The starting design was a 69-residue minibinder that lay with its first strand along an exposed strand of the target and its first helix alongside. The target was the PTS sugar transporter subunit IIB from Lactobacillaceae. All structures here were predicted, and each outcome rests on a computed assessment of the interface, not on measurement.

Target sequence: MSIVSLRIDNRLLHGIVATQWAPLITPSRIMVIDNEVADDAMLKNSMRLGKPAGMALSIINESVALDHFSKHMYDSQKVFVIVRHPQIILNMLNSGLEIPSITLGGTVSPDDLNSAIKISSRAYITQAELPIYEAILESGTPIFSQYVPSDKSIDVSTVIKES

Starting binder sequence: DEDLIRRFEKFVEEFLEKNFDKPFDEVVLYYDDGSGRYVVELVNDDNPYEFPESFKQELLRRFLEAERQ

Co-folded model of the target and the binder:
């Protein structure tokens, strides 16, 4: 198994991920999977500048990521995956990939706060996203909300059920 | 071995940075069970052009020479 951890973060690879999460996880590869950023040279350059020393960085779209996993290209590596769109996680699971656990790190504030589920101070699940999160949870993959490692870990399935 | 793979990938990243104007989105060295060989995969913005196998083999040759010191 190559994926050791997956984080959902609307800022993808940024300061607290690079300086706190990556050093805690000690991956050999950080993999940003995002269809918009993969085509944006400016955003890619910004993430490259923040790359932790000693770790490889992939900034690729979903199609490339799924193809490379299907070829077993990362089997000897510890891969820390970062996405901002939960649909990518569901597609990875449906392709047969194993994801041990998911950290819900940060989301944008929703346009309609009344219709979104607040998971934590930094994380919301919109009504449009809810079926995707439910499908991920039904697969048996746990999701915990945590912005920085010192935060209390919040079980997302519990919050969804109580909402 | 994970250390060897990461050292090769770093070597290639540095070589490409010095010899190309654009950074690469991904550099991977992996063992292909089908061919029984280590394989290099490169991803960049100019996706329609694959690097020729001779170029990938030259990168591997240069890395192995550098590792011998």
């Amino acid at each position: 198994m190559s994926i050791v951890s997956l984080r959902i973060d609307n800022r993808l690879l940024h300061g607290i991920v690079a300086t706190q999460w990556a050093p805690l996880i000690t991956p050999s590869r950080i993999m940003v999977i995002d269809n918009e950023v993969a085509d944006d040279a400016m955003l890619k350059n910004s993430m490259r500048l923040g790359k932790p020393a000693g770790m490889a960085l992939s900034i690729i779209n979903e199609s490339v990521a799924l193809d490379h996993f299907s070829k077993h290209m990362y089997d000897s590596q510890k891969v820390f995956v970062i996405v901002r769109h939960p649909q990518i996680i569901l597609n990875m699971l449906n392709s047969g990939l194993e994801i041990p656990s998911i950290t819900l790190g940060g989301t944008v504030s929703p346009d309609d706060l009344n219709s979104a589920i607040k998971i934590s101070s930094r994380a919301y699940i919109t009504q449009a996203e809810l079926p995707i999160y439910e499908a991920i949870l039904e697969s048996g993959t746990p999701i915990f909300s945590q912005y920085v490692p010192s935060d209390k870990s919040i079980d997302v399935s519990t919050v969804i059920k109580e909402s | 071995d994970e250390d060897l793979i990461r050292r090769f990938e770093k070597f290639v990243e540095e070589f490409l940075e010095k010899n190309f104007d654009k950074p690469f989105d991904e550099v991977v060295l992996y063992y292909d069970d089908g061919s029984g060989r280590y394989v290099v995969e490169l991803v960049n913005d100019d996706n329609p052009y694959e690097f020729p196998e001779s170029f990938k083999q030259e990168l591997l040759r240069r890395f192995l020479e550098a590792e011998r010191q």

In the binder's first strand, Asp25 paired backbone to backbone with target Ile59 and formed salt bridges with Lys44 and Arg48. Its neighbor Glu26 hydrogen-bonded to target Ser58, His68 and Tyr74, while binder Val28, Tyr30 and Glu41 gathered around target Met73. Each round was compared with the best design so far, the reference.

The first round changed Tyr30 to Ile and Asp45 to Glu, and was computed to be strongly unfavorable. Tyr30 had rested on target Met73, and Asp45, in a loop, had formed a salt bridge with target Lys44. The variant could not be placed reliably, and either mutation could have been responsible.

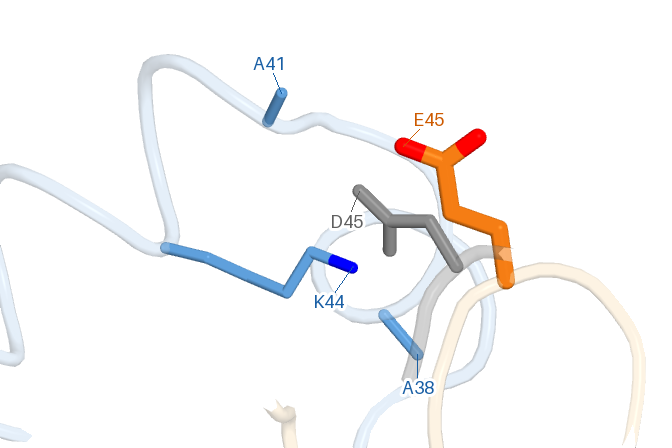
Asp45 to Glu near target Ala38, Ala41 and Lys44, with the old side chain gray, the new one orange and target residues blue. Each close-up shows one of several predicted models, with close polar atoms joined by dashes; only those that persist from model to model count as bonds in the text.

Phe24 to Trp with Tyr30 to His was computed to be neutral. The larger ring at 24, on the first strand, lay against target Arg48 and Leu57 and came with a backbone hydrogen bond to Arg48, which Phe24 had only grazed. His30 still met Met73. Binder Asp45, however, approached the like-charged target Asp39, perhaps offsetting any gain.

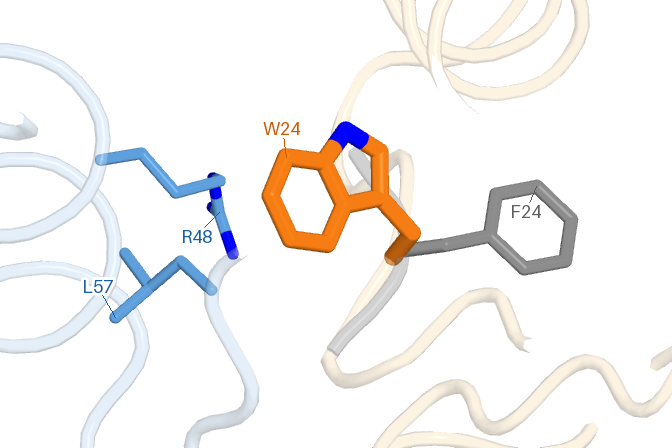
Phe24 to Trp beside target Arg48 and Leu57.

The calculation heavily disfavored Glu9 to Asp with Glu26 to His. No dependable pose remained. From the first helix, Glu9 had reached target Arg29 and Gln77, which a shorter acid might miss, while histidine would be a poor mimic of the hydrogen-bonding carboxylate at 26.

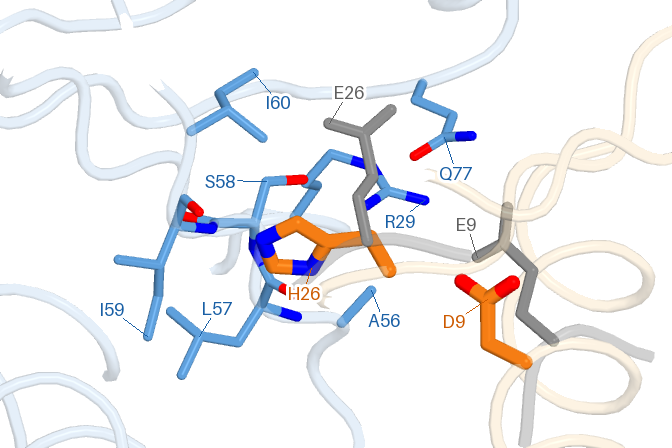
Glu9 to Asp and Glu26 to His, overlaid on the earlier pose, near target Arg29, Ser58, Ile60 and Gln77.

Glu14 to Arg made essentially no computed difference. Neither side chain at this helical position held a steady contact with the target, which probably explains why charge reversal was tolerated.

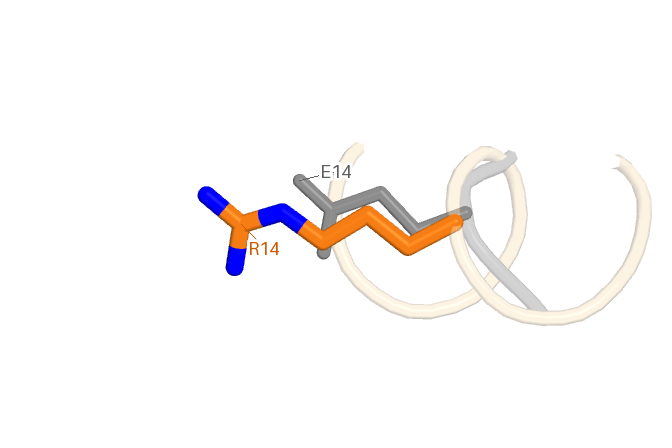
Glu14 to Arg, with no target residue close enough to draw.

Pro23 to Asp, in the loop before the first strand, was also neutral in the calculation. Aspartate leaned on target Arg48 as proline had, without forming the salt bridge their charges might suggest.

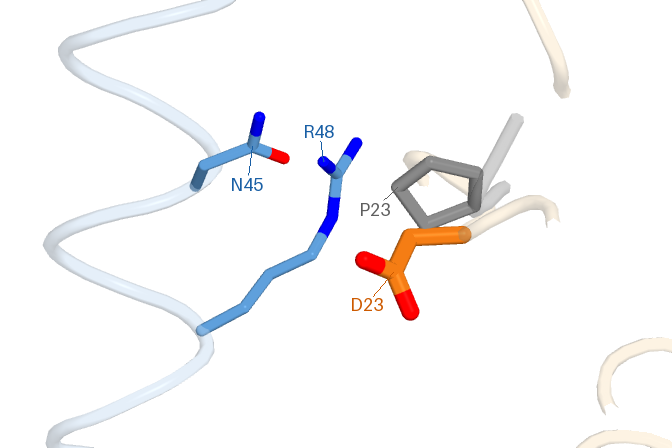
Pro23 to Asp beside target Asn45 and Arg48.

Pro23 to Thr was computed to be favorable and became the reference. Threonine only brushed target Arg48, while binder Glu2 gained contact with target Gln77. A small polar residue may suit this loop, but the contacts did not clearly explain the gain.

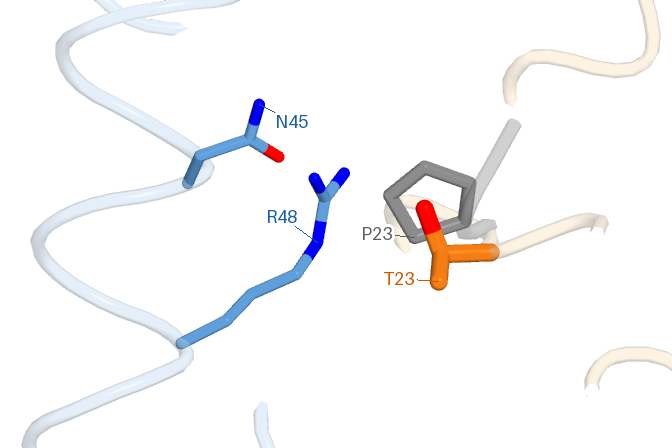
Pro23 to Thr beside target Asn45 and Arg48.

Glu26 to Lys with Val27 to Ile was strongly disfavored by the calculation. The binder's position became uncertain. Val27 had bonded to target Arg29 through backbone, which isoleucine could in principle preserve. The likelier cause was lysine, which cannot accept hydrogen bonds at its charged tip as glutamate can, though the two mutations were not separated.

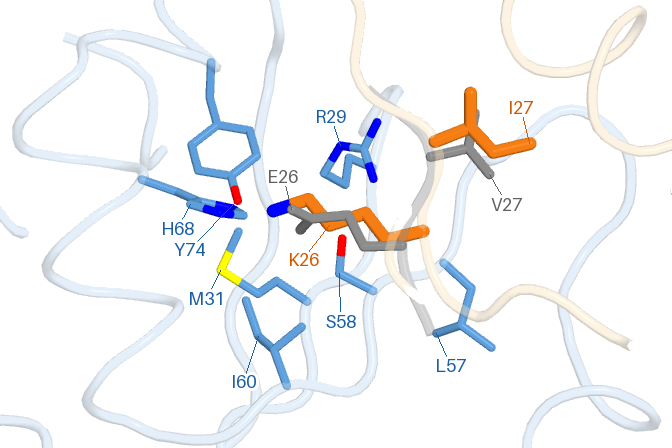
Glu26 to Lys and Val27 to Ile, overlaid on the earlier pose, near target Arg29, Ser58, His68 and Tyr74.

The calculation favored Leu29 to Val, which was carried forward. Both residues made only glancing contact with target Met73 and Gln77, although binder Glu2 now rested on target Ser76. Valine's preference for strands suggested a steadier first strand as the reason.

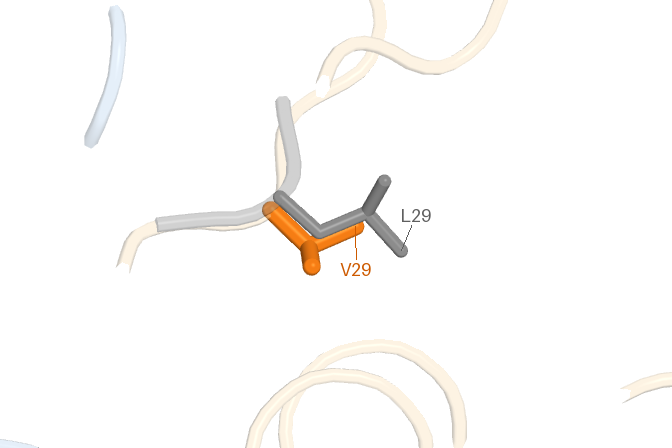
Leu29 to Val, with no target residue close enough to draw.

Arg6 to Leu, Thr23 to Ser, Asp25 to Glu and Tyr30 to Met were together computed to be highly unfavorable. No trustworthy pose emerged. All had touched the target in the reference: Arg6 at Ala56, Thr23 through a hydrogen bond to Arg48, Asp25 at Lys44, Arg48 and Ile59, and Tyr30 at Met73. No single mutation could be blamed.

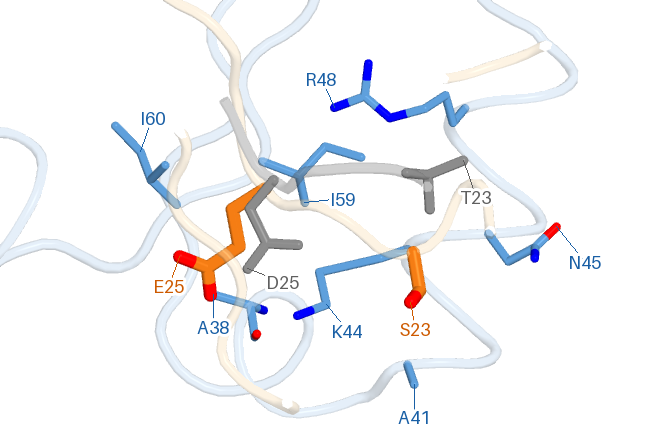
Asp25 to Glu and Thr23 to Ser near target Lys44, Asn45, Arg48 and Ile59.

Val29 to Ser, on its own, was strongly disfavored by the calculation. Valine had scarcely reached target Met73 and Gln77, yet without it the binder had no well-defined placement. Since leucine also served here, the position probably needed a hydrophobic side chain to support the binder's own fold.

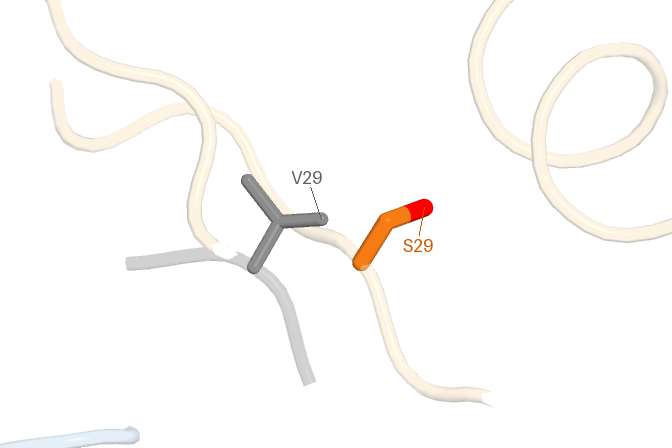
Val29 to Ser, with no target residue close enough to draw.

The next round combined Asp3 to Glu, Glu14 to Arg, Asp46 to Gly and Asn47 to Lys, and was computed to be favorable. All were kept. Only Gly46, in a loop, approached the target, skimming Ala38, Lys44, Asn61 and Val64. Binder Arg6 left target Ala56 and the like-charged Lys51, and Thr23 lost its hydrogen bond to Arg48. Relief of repulsion may have helped, but no mutation could be singled out, and Arg14 alone had been neutral.

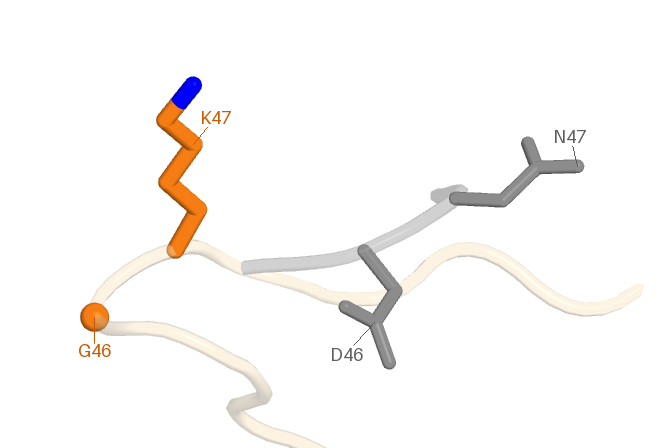
Asp46 to Gly and Asn47 to Lys, with the old binder overlaid on the new pose and no target residue close enough to draw.

Asp25 to Glu with Tyr30 to Phe was computed to be very unfavorable. Glu25 kept the pairing with target Ile59 and the salt bridge to Lys44, but lost the one to Arg48, which now took backbone hydrogen bonds from positions 24 and 25. Phe30 still covered Met73. The longer acid or the missing hydroxyl may have mattered, but such modest contact changes did not account for so large a penalty.

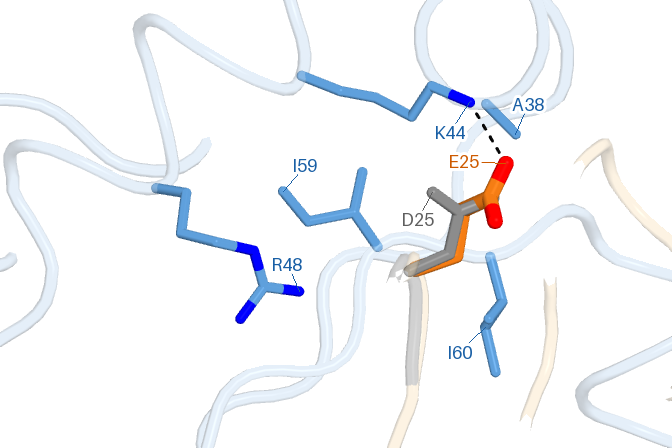
Asp25 to Glu near target Lys44, Arg48, Ile59 and Ile60.

Arg6 to Asp with Glu41 to Ile was favored by the calculation, giving a new reference. Arg6 had by then settled against target Ser28, whereas Asp6 made no lasting contact. On the second strand, Ile41 met target Met73 as glutamate had, plausibly a better match for that nonpolar side chain, though the pair shared the credit. Binder Thr23 gained a hydrogen bond to target Asn45, and Phe24 a backbone one to Arg48. Asp25 lost its salt bridge to Arg48, so that bridge appeared dispensable.

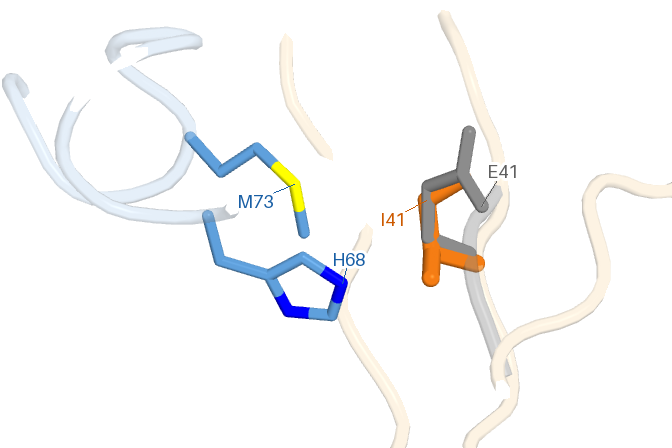
Glu41 to Ile beside target His68 and Met73.

Glu2 to Lys with Glu9 to Thr left the computed result about level. Lys2 stayed on target Ser76, but Thr9 gave up the bonds to Arg29 and Gln77, and contacts at binder positions 23 and 25 loosened. In apparent compensation, binder Lys10 met target Met55 and Glu13 formed a salt bridge with target Lys51. The reference was unchanged.

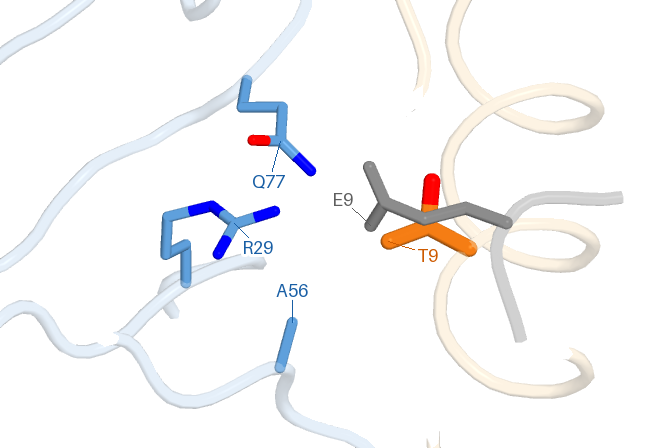
Glu9 to Thr near target Arg29, Ala56 and Gln77.

The calculation sharply disfavored the combination of Glu2 to Gln, Thr23 to Ile, Glu26 to Leu and Val29 to Pro. The complex could not be modelled with confidence. Ile23 and Leu26 lacked the polar groups that had bonded to target Asn45 and to Ser58, His68 and Tyr74, and proline could have disrupted the strand. Their individual effects were unresolved.

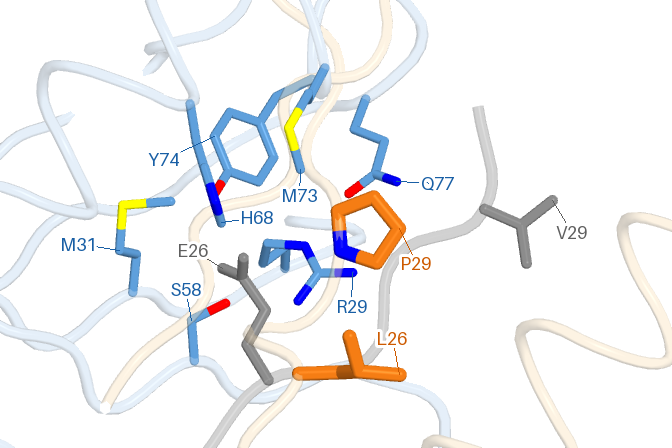
Glu26 to Leu and Val29 to Pro, overlaid on the earlier pose, near target Ser58, His68, Met73 and Tyr74.

Tyr31 to Met was computed to be neutral. This first-strand position had no steady target contact with either residue, although binder Thr23 lost its hydrogen bond to target Asn45.

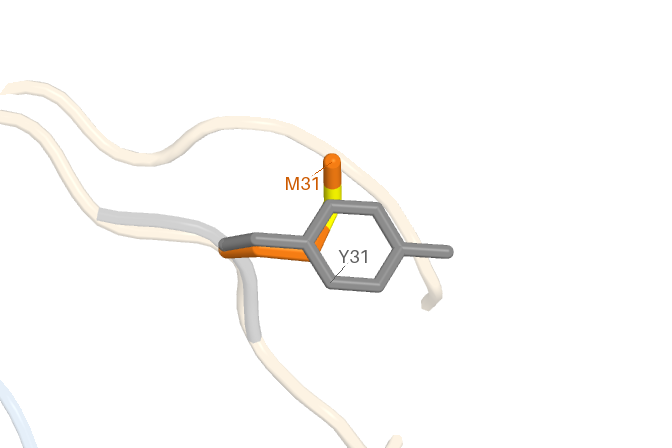
Tyr31 to Met, with no target residue close enough to draw.

Asp32 to Lys likewise had no appreciable computed effect. Neither charge engaged the target from this part of the strand, and the reference stood.

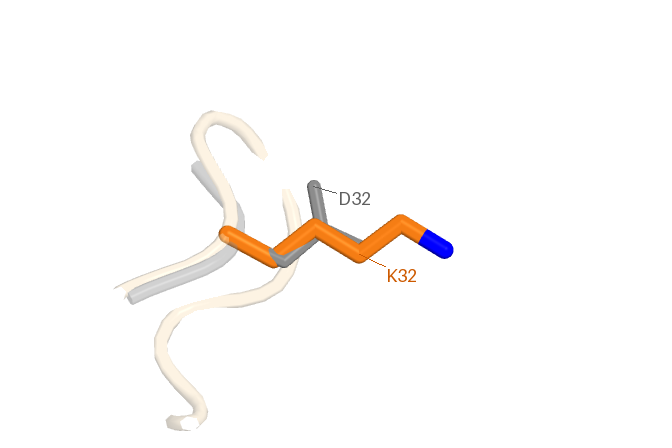
Asp32 to Lys, with no target residue close enough to draw.

The best design was therefore the reference established by Arg6 to Asp and Glu41 to Ile, which also carried Glu3, Arg14, Thr23, Val29, Gly46 and Lys47. The calculation strongly favored it over the start and predicted its interface with confidence.

Final binder sequence: DEELIDRFEKFVERFLEKNFDKTFDEVVVYYDDGSGRYVVILVNDGKPYEFPESFKQELLRRFLEAERQ

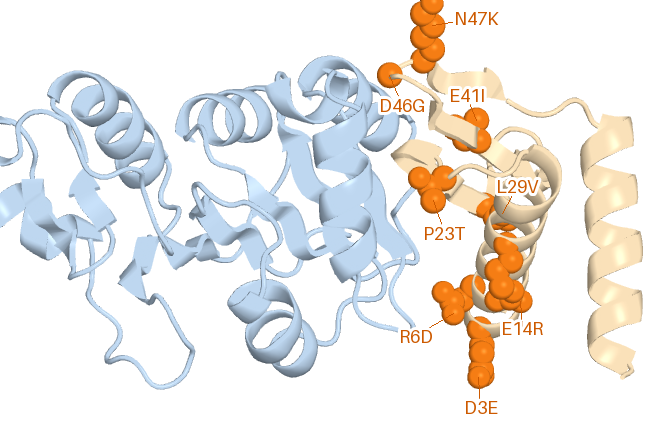
The final complex, with the target pale blue, the binder pale orange and side chains that differ from the start as orange spheres.

For this target, the predictions favored a binder strand paired with target Ile59, carrying aspartate at 25 beside Lys44 and glutamate at 26 against Ser58, His68 and Tyr74. Every variant replacing either acid was strongly disfavored, although always alongside other mutations. The predictions also favored threonine at 23 near target Asn45 and Arg48, and a largely nonpolar cluster of binder Val28, Tyr30 and Ile41 around target Met73. Histidine was tolerated at 30, whereas isoleucine, methionine and phenylalanine appeared only in disfavored combinations.

Binder Glu9 suited target Arg29 and Gln77 but was replaceable when the helix found other contacts, and charge mattered little at binder positions 14 and 32. The clearest single change to avoid was serine at 29, where the predictions favored a hydrophobic, strand-forming valine despite its minimal contact with the target.